Q: One glutamate on a target strand sits among the binder's lysine and arginine side chains. It belongs to a thioesterase from Salinarimonas, possibly a single domain of it, which faces a 76-residue minibinder.

Target: MTDTPDIAALRADPRVAHARDVLRFSDCDALGHVNNVVYATLCESGRVTFLRERLPSVERRGVAFVIVKLVIEFEAELHYPGEVETLTWLSRLGRTSFTLSQAILSGDTRAAKAEGVCVAIDEATRKPIAFEGETRAMMEGLVVG

Starting binder: GEVRFLVSRELLRRARELAERYDLIFYVEPAGDARENLVFVYRKPNGRYRAININPEYYDGDIDEIAAVILRDIRQ

Folding the sequences together gives this model.
């Protein structure tokens, strides 16, 4: 997992998607610490936001994005009550796959960083679909780094 | 709807053996568009924890690569 670019630069970059989530009491253990599994849920929220806002034309009828692997490195605890901002950006574009990098933030503190490998699939055949033409060109323009 | 594929018994057995061998936290949980993911949680030498979540439907069969990544992280 590579180092995350500067948070201030990421927040200003129009290619980076922003998700906001309010922590719930049920996200926490008895000491008010957010359970680790909630971080994956926050990553999902950020990923869905990125796909909806930056790649809406790619979610054509019959194409789905599936996450294949998600790596999360935990850096600081999240505490209830609170709000979390998840930054998500495209960090690598392959032929049928792409990597979304994420920073989970509480204010200016990074609570976690993550990388998710996603694949485009044909919903009917469940086989990978290559990124080509206008779609690929548009996605290339979203790559940060 | 379509019947959802479950994690195979052989893959689960291999994942549990990996977790036991390296004293990892291992569990199966819903995530993404797969109903069940394999999740490995471990601590790096710098004290930070990592979680690796694998969608077994699309991350075909290469538990040994996951083991290699985890082993490198634990030894670093």
């Amino acid at each position: 997992m590579t180092d995350t670019p500067d948070i201030a630069a990421l927040r200003a970059d129009p290619r980076v998607a922003h998700a906001r989530d309010v922590l719930r009491f049920s996200d926490c253990d008895a000491l008010g610490h957010v359970n680790n599994v909630v971080y994956a849920t926050l990553c999902e929220s950020g990923r869905v936001t990125f796909l909806r806002e930056r790649l809406p034309s790619v979610e054509r009828r019959g194409v789905a994005f599936v996450i294949v692997k998600l790596v999360i490195e935990f850096e600081a605890e999240l505490h209830y009550p609170g709000e979390v901002e998840t930054l998500t950006w495209l960090s690598r574009l392959g032929r049928t796959s792409f990597t979304l990098s994420q920073a989970i933030l509480s204010g200016d503190t990074r609570a976690a960083k993550a990388e998710g490998v996603c694949v485009a699939i044909d919903e009917a055949t469940r086989k990978p679909i290559a990124f080509e033409g206008e779609t690929r060109a548009m996605m290339e323009g979203l790559v940060v780094g | 709807g379509e019947v959802r594929f479950l994690v195979s018994r052989e893959l689960l057995r291999r994942a549990r053996e990996l977790a036991e061998r390296y004293d990892l936290i291992f569990y199966v949980e819903p995530a993404g568009d797969a109903r069940e993911n394999l999740v490995f949680v471990y601590r790096k030498p710098n004290g930070r924890y990592r979680a690796i979540n694998i969608n077994p439907e699309y991350y075909d069969g290469d538990i040994d690569e996951i083991a290699a990544v985890i082993l490198r992280d634990i030894r670093q």

How do they meet?

A: All structures and binding effects here are computed, with no experimental measurement behind them. The binder's third strand pairs with the target strand running from V68 to F74. The glutamate is target E73, which forms salt bridges with binder K44, R48 and R50.

Q: The starting design is the current lead. Its R48 packs against target E73 and E75 and pairs with their charges. What does R to Q at position 48 do?

A: The variant scores below the lead. Glutamine only grazes target E73, F74 and E75, and binder R50 stops packing on E73. Loss of charge, packing or both could be responsible.

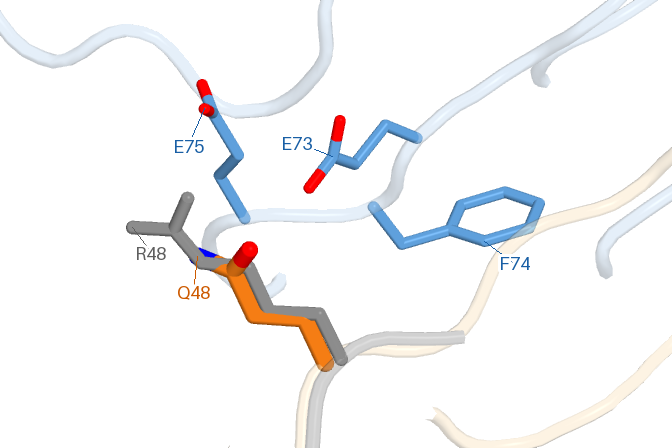
R to Q at position 48 near target E73, F74 and E75, with the old side chain gray, the new one orange and target residues blue. Here and below, any dashes link polar atoms that lie close in one sampled model; the text counts only contacts that most of the models share.

Q: And R to Y at position 48, replacing the same arginine?

A: Predicted affinity is about unchanged. Tyrosine forms no salt bridges but still lies against both glutamates, which suggests that packing can stand in for charge here.

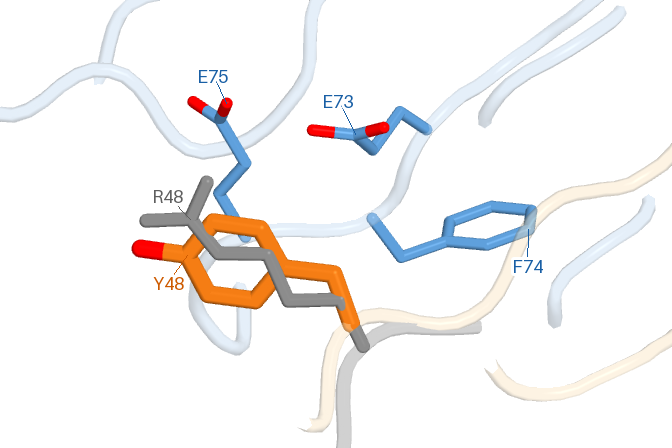
R to Y at position 48, beside target E73, F74 and E75.

Q: Binder N53 packs on target L70 and hydrogen-bonds to its backbone through both main chain and side chain. What about N to E at position 53?

A: It scores about level with the lead. Glutamate keeps the packing and the main-chain bond, so the side-chain bond seems dispensable.

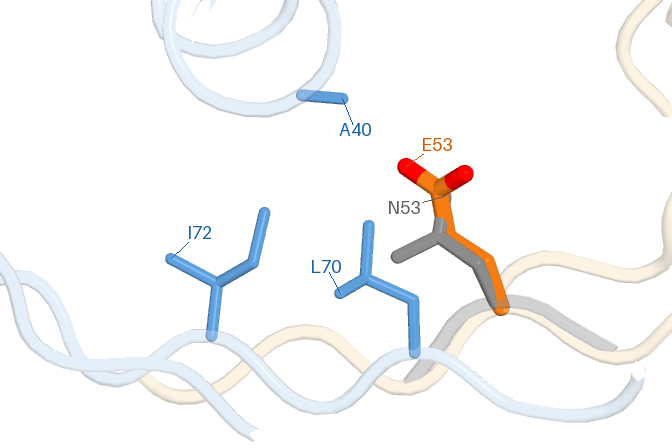
N to E at position 53, near target A40, L70 and I72.

Q: One variant combines E to W at position 29, A to I at 51, N to Y at 53 and I to W at 54. In the lead, these residues respectively brush target V37, pack on F74, contact L70 and pack on K69. How does it fare?

A: Predicted affinity is lower. W29, I51 and Y53 add packing on target V37, N36 and A40, but W54 leaves K69, as does binder I52, and binder N55 loses its bond to the target I67 backbone. Disruption around position 54 may outweigh the gains, though no change is isolated.

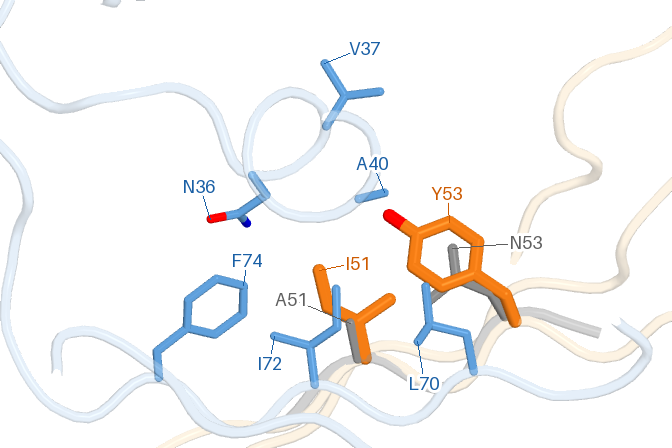
N to Y at position 53 and A to I at 51, with target N36, A40, L70 and F74.

Q: Binder D33, in a loop, rests on target V66. What follows from D to N at position 33?

A: The score hardly moves. Asparagine has no lasting target contact, so that packing probably contributes little.

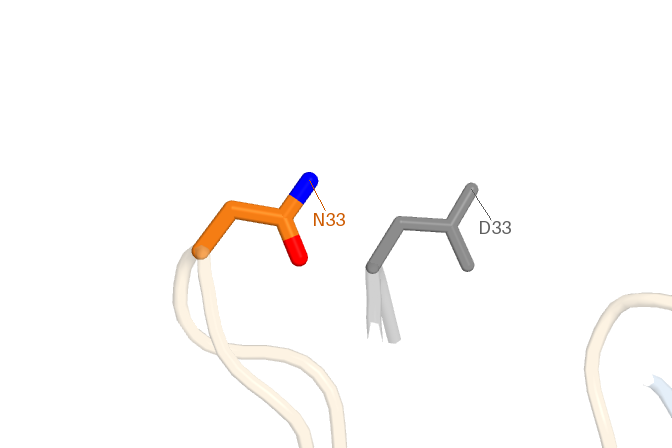
D to N at position 33, with the old binder laid onto the new pose and no target residue close enough to draw.

Q: Binder E57 forms a salt bridge with target R126. What about E to M at position 57?

A: Predicted affinity stays much the same. Methionine only skims R126. A salt bridge between loops may gain little over contact with water.

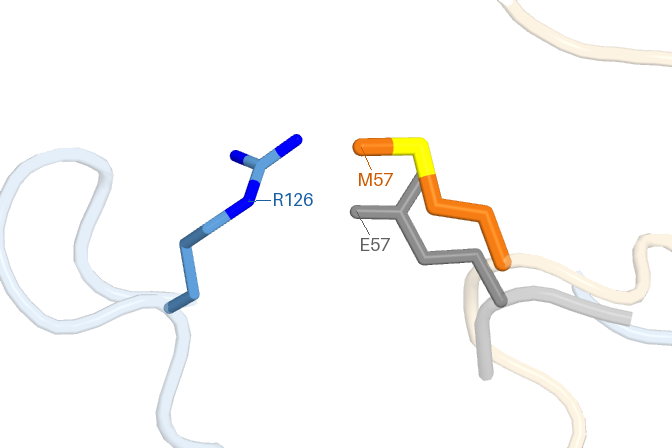
E to M at position 57, beside target R126.

Q: Back at the arginine against target E73 and E75, what does R to W at position 48 give?

A: This scores below the lead. Tryptophan packs on target F74 and E75 instead, and binder R50 again stops packing on E73, although K44 starts to. Of the replacements here, only tyrosine keeps both positions 48 and 50 against target E73, which may explain the pattern.

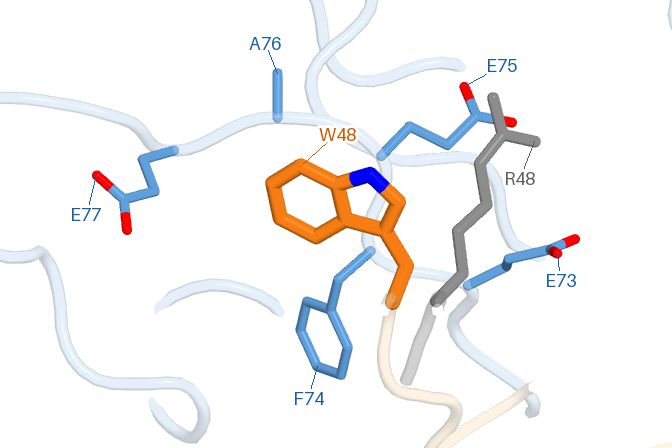
R to W at position 48, with target E73 through E77.

Q: Binder R50 packs on target E73 and pairs with its charge. What about R to P at position 50?

A: Predicted affinity is far lower, and no reliable bound arrangement emerges. Proline lacks an amide hydrogen and fits strands poorly, so it probably distorts the pairing strand as well as removing the salt bridge.

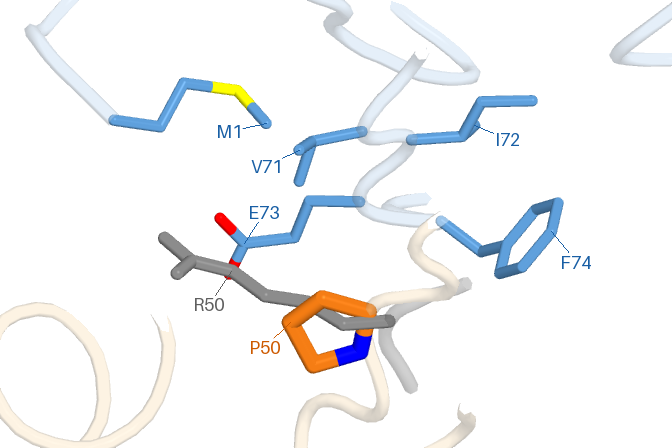
R to P at position 50, near target V71 through F74.

Q: Binder N37, on the second strand, makes no consistent target contact. What does N to Y at position 37 do?

A: It scores far above the lead and takes its place. Tyrosine packs on target L70, plausibly covering hydrophobic surface that asparagine cannot reach. Binder E29 also settles on target V37 and D33 gains a backbone hydrogen bond to target E44, while binder Y58 loses contact with V66, I121 and R126.

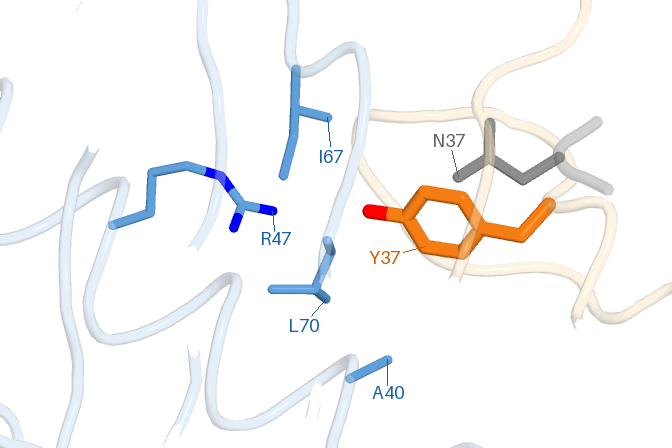
N to Y at position 37, with target A40, R47, I67 and L70.

Q: Binder V41 also lacks a steady contact. And V to T at position 41?

A: There is little difference in score. Threonine is similar in size and likewise stays off the target, though binder Y58 shifts its packing.

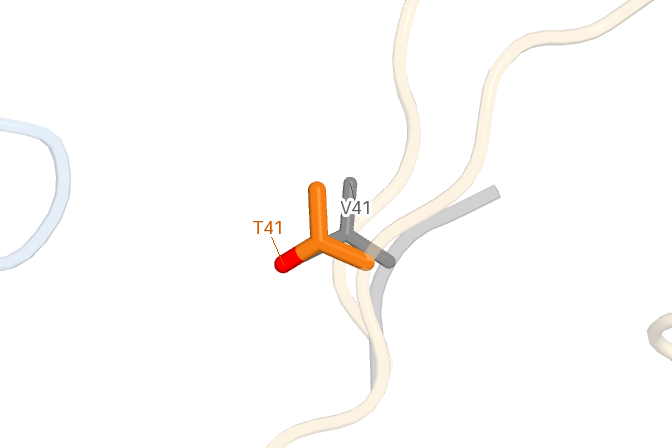
V to T at position 41, with no target residue close enough to draw.

Q: Consider Y to F at position 49, A to I at 51, I to Y at 54 and Y to S at 58 together. Y49 and A51 bond to the target backbone at F74 and I72, I54 packs on K69, and Y58 on V68 and V119. What happens?

A: The variant falls far below the lead, with no dependable pose. Enlarging strand residues while removing the ring at 58 might spoil the fit, but the cause cannot be singled out.

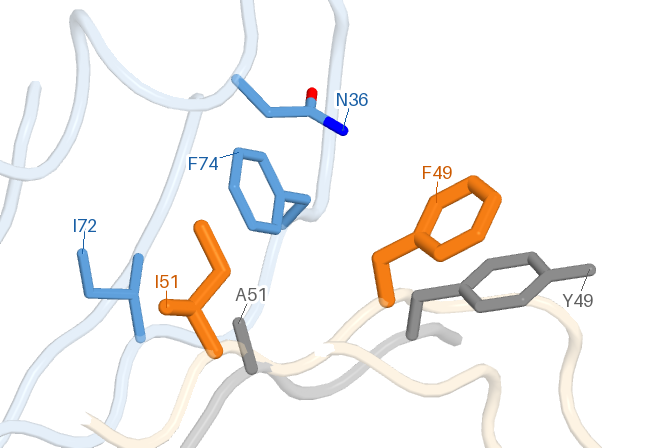
A to I at position 51 and Y to F at 49, near target N36, I72 and F74.

Q: Binder Y59 lies against target V68. What about Y to A at position 59?

A: Predicted affinity is lower. Alanine loses that contact, and binder Y58 slips off target V119. The ring probably helps seat this loop on the hydrophobic patch.

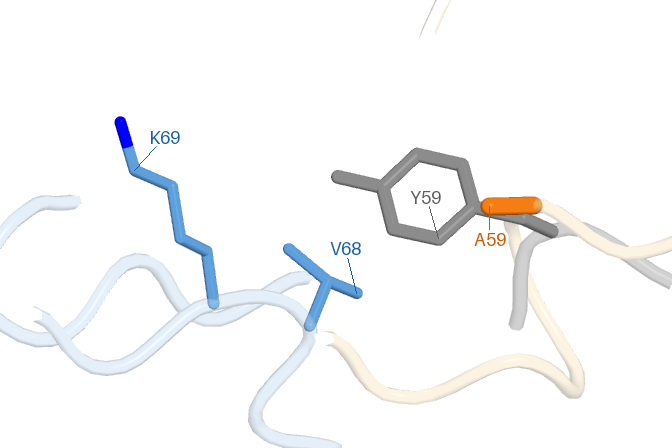
Y to A at position 59, beside target V68 and K69.

Q: Binder D73, in the second helix, packs on target V71. What comes of D to E at position 73?

A: Predicted affinity is higher, making this the current lead. Binder E73 keeps V71 and adds packing and a salt bridge with target K69. The extra methylene likely brings its charge within reach.

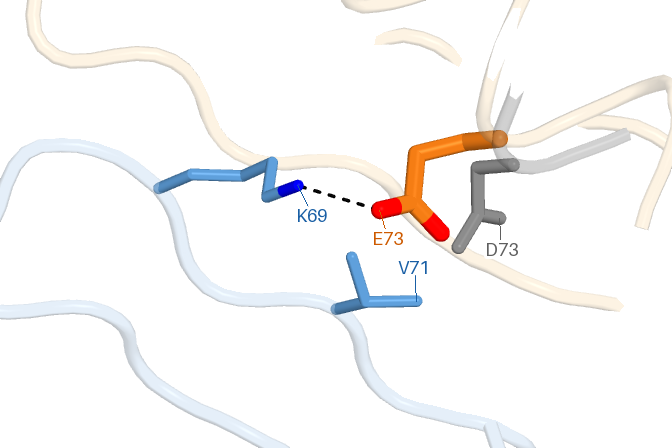
D to E at binder position 73, with target K69 and V71.

Q: What about N to Y at position 53 alone, replacing the asparagine on target L70?

A: It scores about the same as the lead. Tyrosine keeps the main-chain bond and packs on target A40, L70 and I72, but loses the side-chain bond. The added contacts bring no evident gain.

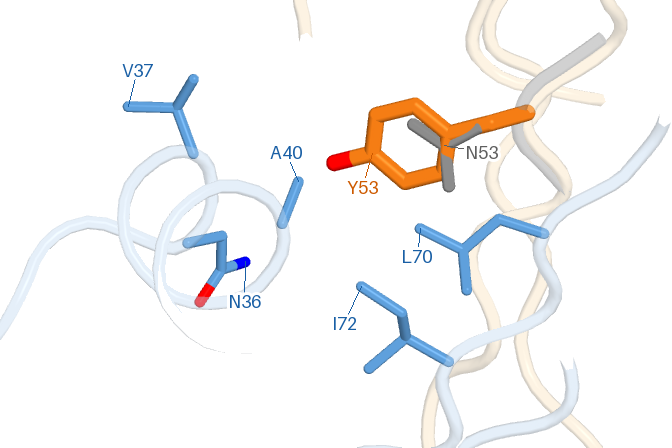
N to Y at position 53, with target A40, L70 and I72.

Q: Take E to D at position 29, I to N at 54, Y to F at 58 and E to R at 73. E29 touches target V37, Y58 touches V68 and V119, and both I54 and binder E73 meet K69. What is the result?

A: It scores far below the lead, and the binder cannot be placed with confidence. Target K69 would lose a hydrophobic partner and face a like charge, a plausible cause that this combination cannot establish.

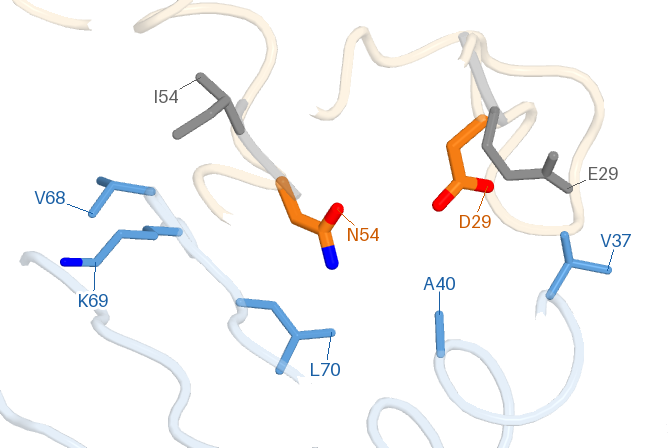
E to D at position 29 and I to N at 54, laid onto the earlier design's pose near target V37, V68 and K69.

Q: What about L to F at position 18, A to L at 31, N to F at 53 and I to V at 70? Of the old residues, only N53 steadily touches the target, at L70.

A: This scores above the lead and is carried forward. L31 and F53 both pack on target A40, F53 retains L70, and F18 and V70 stay off the target. Hydrophobic cover over A40 may help, but the credit belongs to the set.

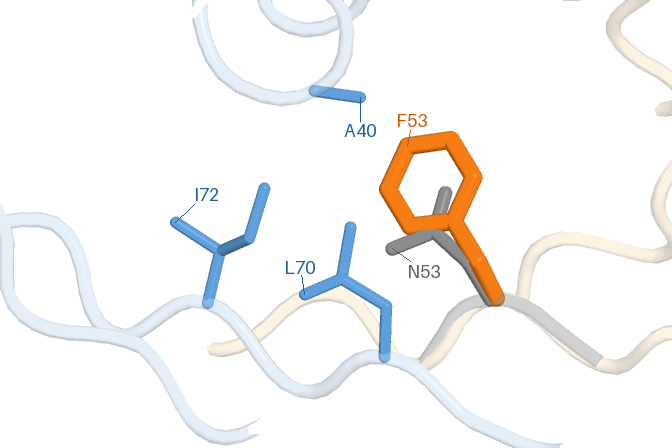
N to F at position 53, with target A40, L70 and I72.

Q: Binder Y49 bonds to target F74 through its backbone. What does Y to R at position 49 do?

A: Predicted affinity is essentially unchanged, so the lead stays. Arginine keeps that bond, packs on F74 and hydrogen-bonds to target N36. Why these additions give no gain is unclear.

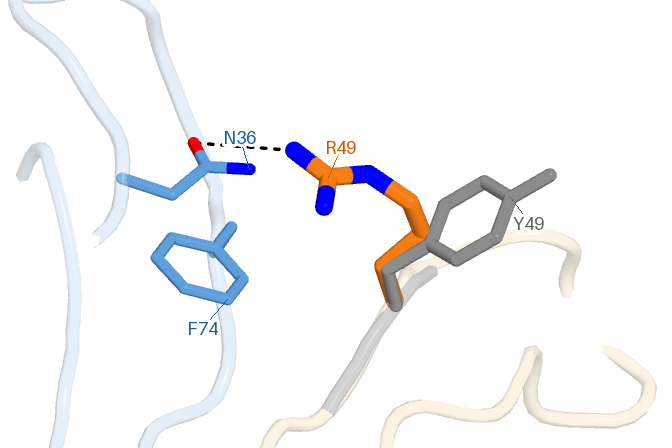
Y to R at position 49, with target N36 and F74.

Q: Which design is best overall?

A: The one carrying F18, L31, Y37, F53, V70 and E73. It scores far above the start, with a confidently predicted interface.

Final binder: GEVRFLVSRELLRRAREFAERYDLIFYVEPLGDAREYLVFVYRKPNGRYRAIFINPEYYDGDIDEIAAVVLREIRQ

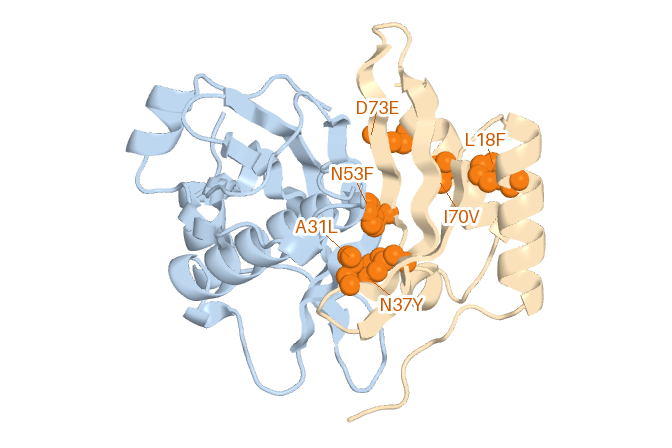
The final complex, with the target pale blue, the binder pale orange and side chains that differ from the start as orange spheres.

Q: What does this target want from a binder?

A: The predictions favor regular strand pairing, with binder positions 49, 51, 53 and 55 bonding to target F74, I72, L70 and V68. They favor tyrosine at 37, which packs on target L70 at first and on I67 in the final model, and glutamate at 73 to reach target K69. Arginine at 50 and arginine or tyrosine at 48 suit the acidic patch at target E73 and E75. Hydrophobic residues at 31 and 53 cover target A40, though their benefit appears only in combination.

The predictions disfavor proline at 50, glutamine or tryptophan at 48, and alanine in place of Y59, even though Y59 is not a steady contact in the final model. Keeping I54 and Y58 is prudent, since every combination replacing either scores lower, although neither change is tested alone.